# Designing a nanobody against a DsrE/DsrF-like protein

The target is a DsrE/DsrF-like family protein from Succinivibrionaceae.

Target sequence: MILIVISSSPVIDNLYEQGIETALNLADAEIDVSVLIEGEFLNCVEANPQCTGAKKLGQCKLYEVSVYSQSKVDLPFVKAIDTANLQQQASKIVVF

Starting nanobody, numbered sequentially along the chain: EVQLVESGGGLVQAGGSLRLSCVASGITVSTADLAWYRQPPGNERDWVATIDTGLISYADSVKGRFTVSRDNAKNTLYLQMNSLEPEDTATYYCWDYDRYIWGQGTLVTVSS

Structure prediction before any mutation:
């Protein structure tokens, strides 16, 4: 599967948006893709689960794209994971 | 009606073993994305393990000691807990990522 990592700050730029759209486009093309949130993006989602970044992330649920996090977030569709296990399953990792 | 029911908790000495069950109704365990969480006394719920169709993953604190499995005939998720330690004392819950449903929990107490 292809792993899209969203780590950039949603307050500074729109890289997170490009990463999520990339995952959705891959899913639309029937490619096996998963999303991992971490870094500054994860910090912002933890601080405010109602932020624009968290709302954008919700589109992954609609496209049946799995979303993972190593930290607990107040978004019920986000699955807890050990990131090493997830990375071992990836054929390609793309960071945004 | 959709329901998860945990059982198998109890008192066990350190070093012992215990198997928890999560029986599902209205959910097909073989295809569900499920997890085990635990809530130590006076603390928040902590992640223990996730099982989905392509992945089984464990928290660092339980790796090598805990194993998740499914019994499709009984529509049940299991948590096999070995080499139990006092810090494993908690109420254990199963969780469904698709339907956003918790079970009621089962208490595990590990005495030293």
């Amino acid at each position: 599967m292809i792993l899209i990592v969203i780590s950039s700050s949603p307050v500074i730029d729109n890289l997170y948006e490009q990463g999520i759209e990339t995952a959705l486009n891959l899913a639309d093309a029937e490619i096996d893709v998963s999303v991992l949130i971490e870094g500054e993006f994860l910090n912002c989602v933890e601080a405010n689960p109602q932020c624009t970044g968290a709302k954008k992330l919700g589109q992954c649920k609609l496209y049946e794209v799995s979303v993972y996090s190593q930290s607990k977030v107040d978004l019920p569709f986000v699955k807890a994971i050990d990131t090493a296990n997830l990375q071992q399953q990836a054929s390609k990792i793309v960071v945004f | 009606e959709v329901q998860l029911v945990e059982s198998g908790g109890g008192l066990v000495q350190a070093g012992g073993s215990l198997r928890l069950s999560c029986v599902a109704s209205g959910i097909t365990v073989s295809t569900a994305d499920l997890a085990w969480y635990r809530q130590p006394p006076g603390n928040e719920r902590d992640w223990v393990a996730t099982i989905d169709t392509g992945l089984i993953s464990y928290a660092d604190s339980v790796k090598g000691r805990f194993t998740v499995s499914r019994d499709n005939a009984k529509n049940t998720l299991y948590l096999q807990m070995n080499s139990l330690e006092p810090e494993d004392t908690a109420t254990y819950y199963c969780w469904d990522y698709d339907r956003y449903i918790w079970g009621q929990g089962t208490l595990v107490t590990v005495s030293s």

All structures and binding outcomes here are computed predictions, not assay results.

## Variant 1: T50N

Problem. In the binder's CDR2, Thr50 hydrogen-bonds to the backbone of target Ala80. What happens with asparagine, another polar residue?

Solution. T50N is predicted to impair binding severely, and no reliable pose emerges. Asparagine can form hydrogen bonds, but its amide probably misses the geometry of threonine's hydroxyl. The starting design remains the incumbent, the best so far.

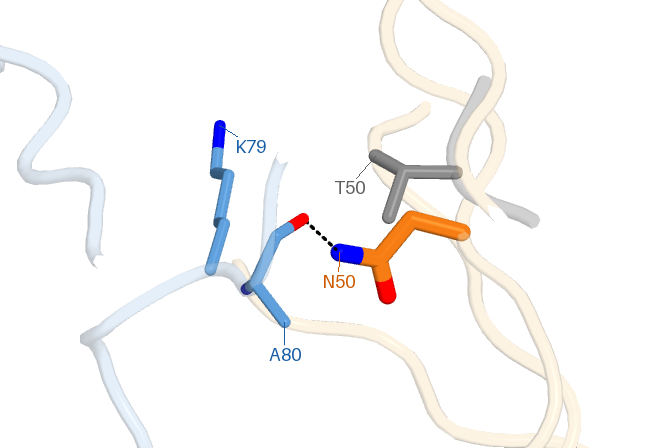
T50N near target Lys79 and Ala80, with the old side chain gray, the new one orange and target residues blue. Here and below, any dashes link polar atoms that lie close in one sampled model; the text counts only contacts that most of the models share.

## Variant 2: D33V + Y100L

Problem. Binder Asp33, in CDR1, forms a salt bridge with target Lys79, while Tyr100, in CDR3, rests against the target's Lys61, Pro76 and Phe77. How do two aliphatic replacements fare?

Solution. The variant is predicted to bind far more weakly, with no dependable placement. Losing the charge pair, the aromatic ring or both could be responsible.

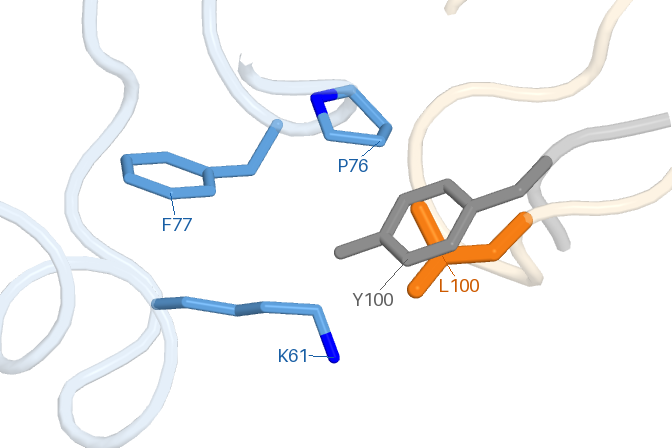
Y100L beside target Lys61, Pro76 and Phe77.

## Variant 3: I56T + R99E

Problem. Binder Ile56, in CDR2, only grazes target Asn85, and Arg99, in CDR3, has no lasting contact. What follows from making one polar and reversing the other's charge?

Solution. The pair is predicted to improve binding and becomes the incumbent. Thr56 still grazes Asn85 and Glu99 finds no steady partner, so the contacts do not explain the gain, and neither edit can be credited alone.

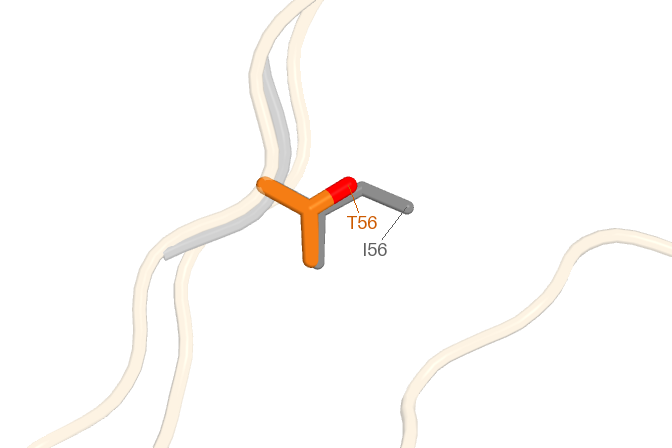
I56T, with no target residue near enough to draw.

## Variant 4: T28N

Problem. Binder Thr28, in CDR1, makes no consistent contact with the target. Does asparagine make a difference?

Solution. Predicted binding is essentially unchanged, and the incumbent stays. Asn28 also lacks a steady contact, as one might expect of a polar swap away from the interface.

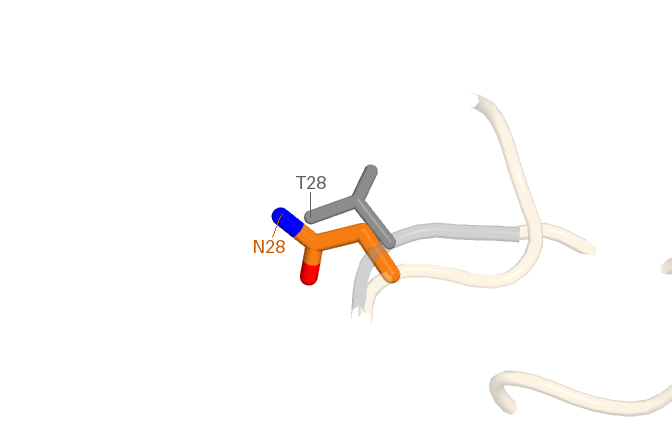
T28N, with no target residue within drawing range.

## Variant 5: T50I

Problem. Isoleucine shares threonine's branching but is larger and nonpolar. How does it fare in place of binder Thr50, which bonds to the target's Ala80 backbone?

Solution. By the model, this variant is far less likely to bind, and its pose is uncertain. Isoleucine cannot supply the side-chain hydrogen bond. Together with T50N, this suggests that both the hydroxyl and a close fit matter.

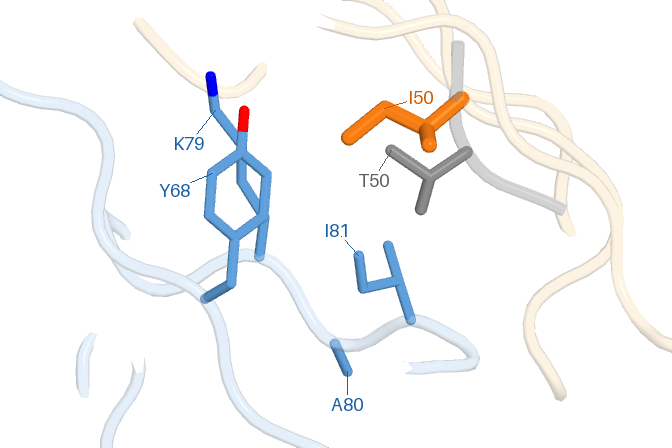
T50I among target Tyr68, Lys79, Ala80 and Ile81.

## Variant 6: L55I

Problem. Binder Leu55, in CDR2, lies against target Tyr68, Ile81, Asn85 and Gln89. What does its isomer do?

Solution. Predicted binding stays about level, so leucine is retained. Ile55 keeps only the Gln89 contact. The unchanged outcome hints that hydrophobic bulk matters more here than the exact partners.

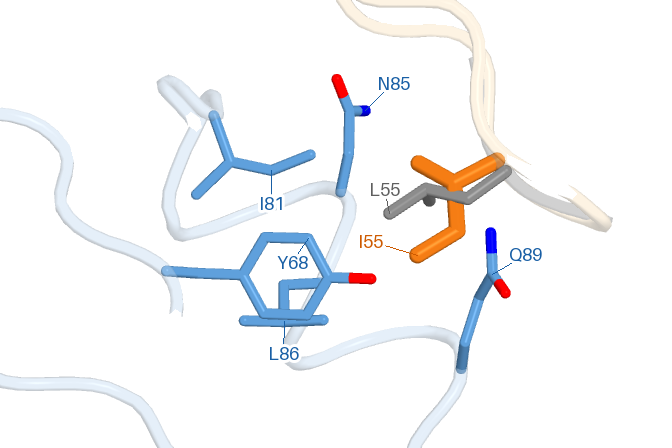
L55I near target Tyr68, Ile81, Asn85, Leu86 and Gln89.

## Variant 7: G54I + Y97N

Problem. Binder Gly54, in CDR2, just brushes target Gln89. Tyr97, in CDR3, covers target Val78 and Lys79 and hydrogen-bonds to the Ala80 backbone. What if the first grows and the second shrinks?

Solution. The variant is predicted to bind worse. Ile54 reaches target Tyr68, but Asn97 retains only Lys79. Binder Tyr37 and Thr50 gain contacts with target Lys72 and Ile81, respectively, while binder Leu55 leaves Tyr68 and Gln89, and Ser57 stops packing against Asn85. The lost Ala80 bond is a plausible cause, though the edits cannot be separated.

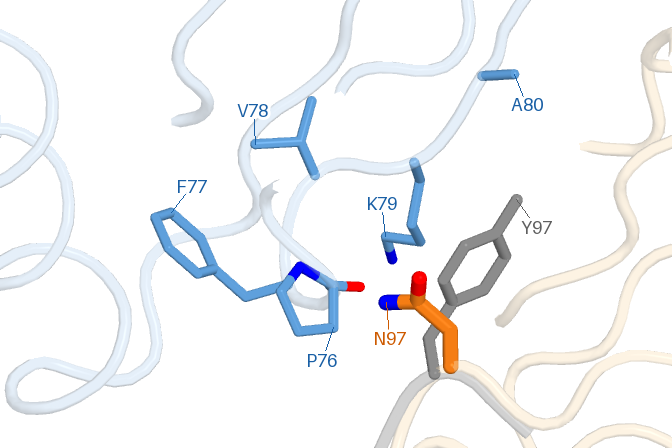
Y97N along the target stretch from Pro76 to Ala80.

## Variant 8: Y97W

Problem. Binder Tyr97 combines packing against target Val78 and Lys79 with its bond to Ala80. How does a larger aromatic compare?

Solution. Y97W is predicted to impair binding. Trp97 lies against all three residues but makes no hydrogen bond to Ala80, and binder Ser57 loses its packing with target Asn85. Asparagine also lost the Ala80 bond, suggesting that tyrosine's hydroxyl does something extra ring surface cannot replace.

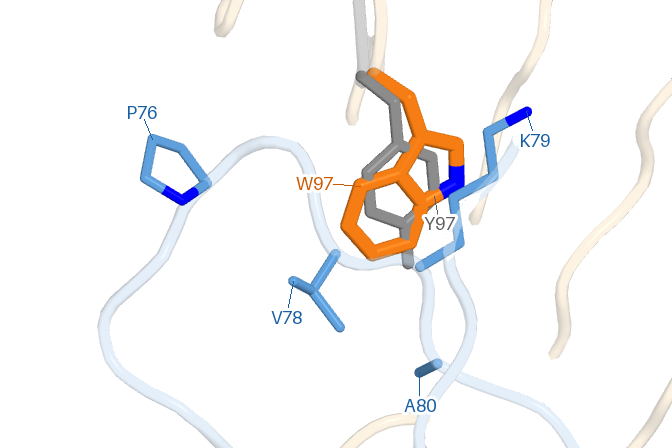
Y97W beside target Pro76, Val78, Lys79 and Ala80.

## Variant 9: D52F

Problem. Binder Asp52, in CDR2, hydrogen-bonds to target Tyr68 and forms a salt bridge with Lys79. What does phenylalanine do here?

Solution. Binding is predicted to be far weaker, with no convincing pose. The ring can make neither polar interaction and may also crowd a site suited to a small carboxylate.

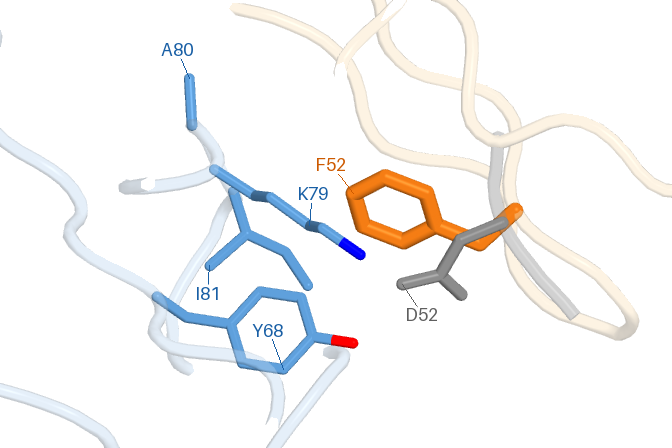
D52F near target Tyr68, Lys79, Ala80 and Ile81.

## Variant 10: S57D

Problem. Binder Ser57, in CDR2, nestles against target Ile81 and Asn85, hydrogen-bonding to Asn85 and the Asp82 backbone. What happens with aspartate?

Solution. The model finds binding far less likely and cannot settle on a placement. Aspartate cannot donate a hydrogen bond as serine's hydroxyl can, and it probably brings repulsion from target Asp82.

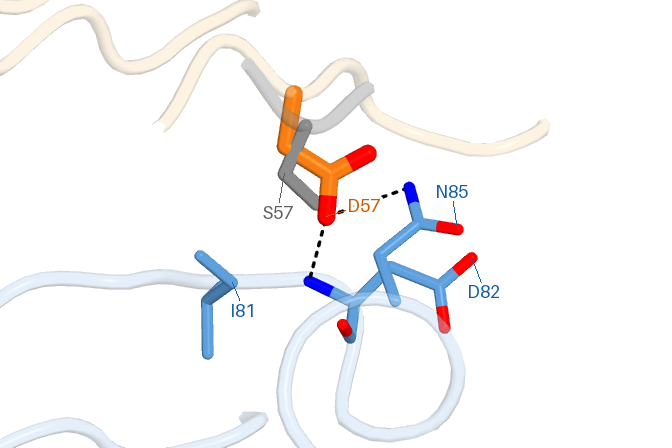
S57D next to target Ile81, Asp82 and Asn85.

## Variant 11: T50S + Y97L

Problem. Binder Thr50 and Tyr97 both bond to the target's Ala80 backbone, and Tyr97 also touches Val78 and Lys79. How do serine and leucine fare together?

Solution. This pair is predicted to bind far worse and yields no trustworthy pose. Serine keeps a hydroxyl but lacks threonine's methyl group, while leucine gives up both ring and hydroxyl. Either edit could disturb the hold on Ala80, so serine alone remains untested.

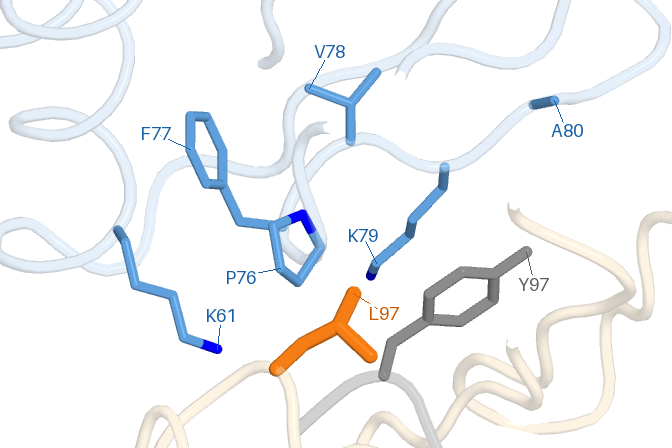
Y97L near target Lys61 and the stretch from Pro76 to Ala80.

## Variant 12: T50N + Y100F

Problem. Binder Thr50 bonds to target Ala80. In the incumbent, Tyr100 hydrogen-bonds to target Lys61 and contacts Pro76 and Phe77. What comes of removing both hydroxyls?

Solution. Much weaker binding is predicted, without a reliable pose. T50N alone did the same to the starting design and could account for this, leaving the value of Tyr100's hydroxyl unresolved.

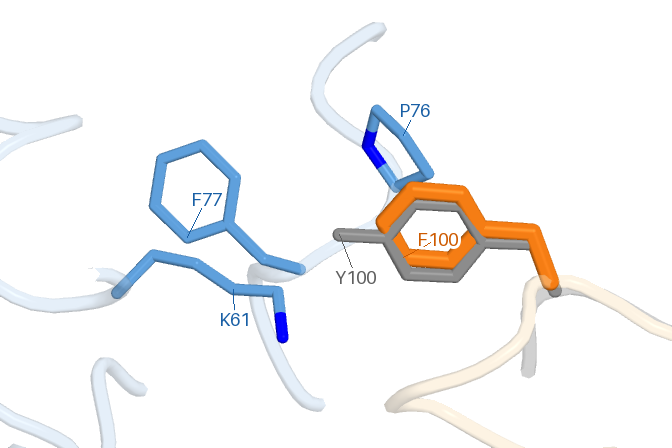
Y100F beside target Lys61, Pro76 and Phe77.

## Variant 13: L55S

Problem. Binder Leu55 touches target Tyr68, Ile81, Asn85 and Gln89. What does a small polar side chain do there?

Solution. L55S is predicted to impair binding sharply, leaving the placement uncertain. Since isoleucine was tolerated, the likely cause is the loss of nonpolar bulk against the target.

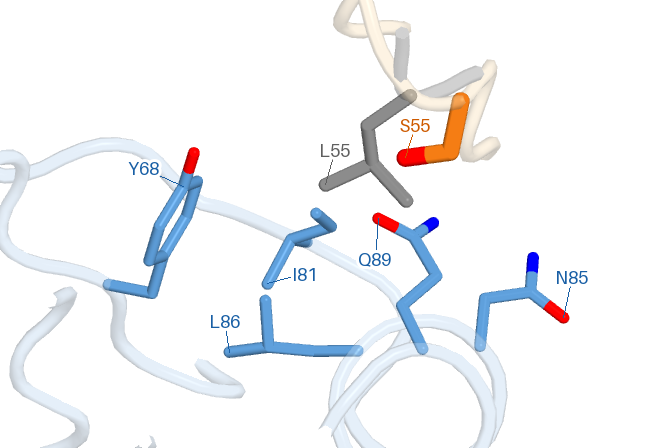
L55S among target Tyr68, Ile81, Asn85, Leu86 and Gln89.

## Variant 14: W95Y

Problem. In the incumbent, binder Trp95, in CDR3, makes only glancing contact with target Pro76. How does tyrosine compare?

Solution. The variant is predicted to bind more tightly and becomes the incumbent. Tyr95 hydrogen-bonds to the Pro76 backbone, its ring apparently holding the hydroxyl at a suitable distance. That bond seems to outweigh the packing lost between binder Leu55 and target Tyr68, and between binder Ser57 and target Asn85.

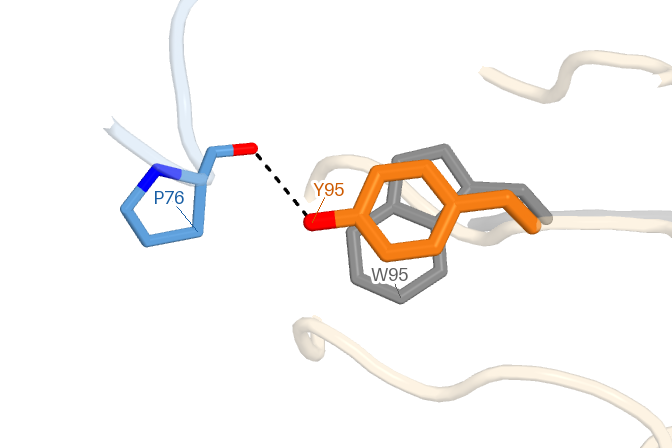
W95Y next to target Pro76.

## Variant 15: L55I

Problem. With Tyr95 in place, binder Leu55 contacts target Ile81, Asn85 and Gln89. What does isoleucine do in this setting?

Solution. The model sees little change in binding, and the incumbent keeps leucine. Ile55 touches Ile81, Leu86 and Gln89, again suggesting that either hydrophobic shape can serve.

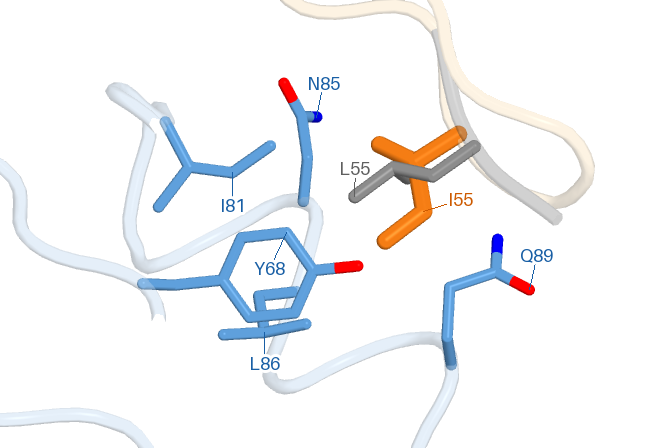
L55I beside target Tyr68, Ile81, Asn85, Leu86 and Gln89.

## Variant 16: Y95A

Problem. Binder Tyr95 hydrogen-bonds to the backbone of target Pro76. What happens when it is trimmed to alanine?

Solution. The variant is predicted to bind far worse, with no credible pose. Tryptophan held a pose without that bond, so losing the aromatic bulk probably matters too, perhaps for supporting CDR3.

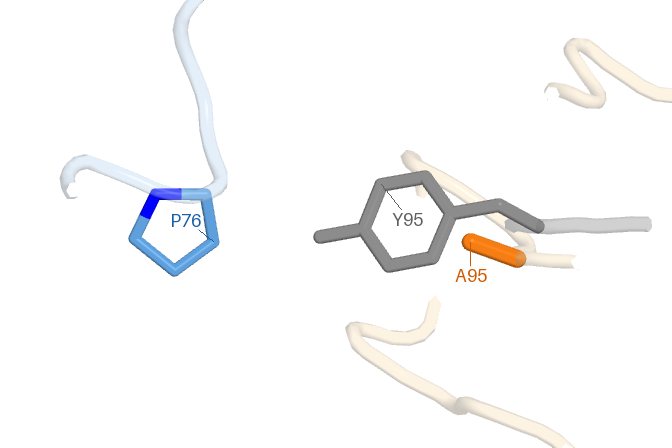
Y95A near target Pro76.

## Variant 17: G54K

Problem. Binder Gly54 has only slight contact with target Gln89. What does a long, positively charged side chain do?

Solution. G54K is predicted to improve binding and becomes the incumbent. Lys54 forms a salt bridge with target Asp32 and a hydrogen bond to Ser34, which likely explain the gain. Isoleucine, tried earlier alongside Y97N, could make neither. Binder Ser57 regains its packing against target Asn85, while Leu55 loses it.

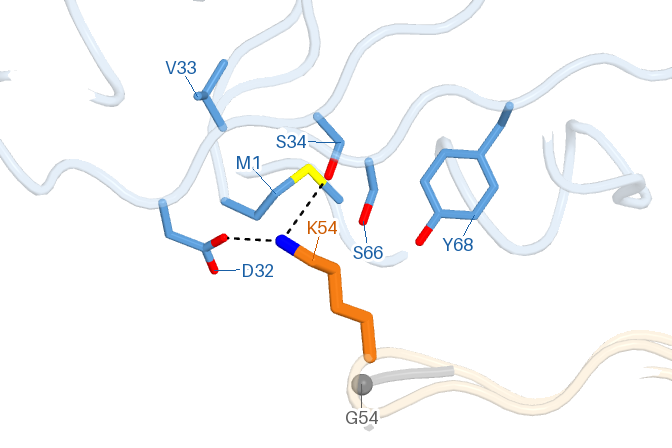
G54K near target Asp32, Ser34 and Tyr68.

## The final design

The best design carries G54K + I56T + W95Y + R99E. It is predicted to bind far better than the start, with a confidently modelled interface.

Final sequence: EVQLVESGGGLVQAGGSLRLSCVASGITVSTADLAWYRQPPGNERDWVATIDTKLTSYADSVKGRFTVSRDNAKNTLYLQMNSLEPEDTATYYCYDYDEYIWGQGTLVTVSS

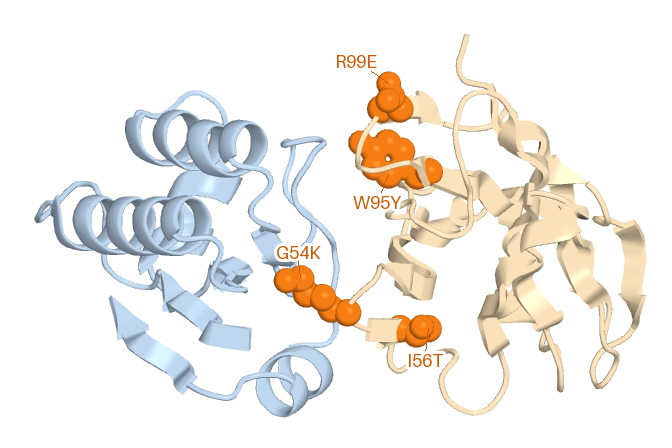
The whole final complex, with the target pale blue, the binder pale orange and side chains that differ from the start as orange spheres.

## What this target wants

The predictions favor a binder that grips the target loop from Pro76 to Asp82 through its backbone. Binder Tyr95 bonds to Pro76, Thr50 and Tyr97 to Ala80, and Ser57 to Asp82. All four carry hydroxyls, held on aromatic rings at 95 and 97 and on short side chains at 50 and 57.

Complementary charges surround that grip. Binder Asp33 and Asp52 pair with target Lys79, and binder Lys54 with target Asp32. The final model also pairs binder Asp98 with target Lys61 and framework Lys63 with target Asp82, although neither binder position was edited.

Nonpolar packing completes the interface. Binder position 55 favors leucine or isoleucine, facing the target helix around Leu86. Tyr100 rests against target Lys61, Pro76 and Phe77, but was never edited alone, and the unedited framework Trp47 covers target Ala80 and Ile81.

The predictions argue against asparagine or isoleucine at binder position 50, phenylalanine at 52, serine at 55, aspartate at 57, alanine at 95 and tryptophan at 97. They favor keeping the backbone hydrogen bonds and adding polar contacts where a target partner lies within reach.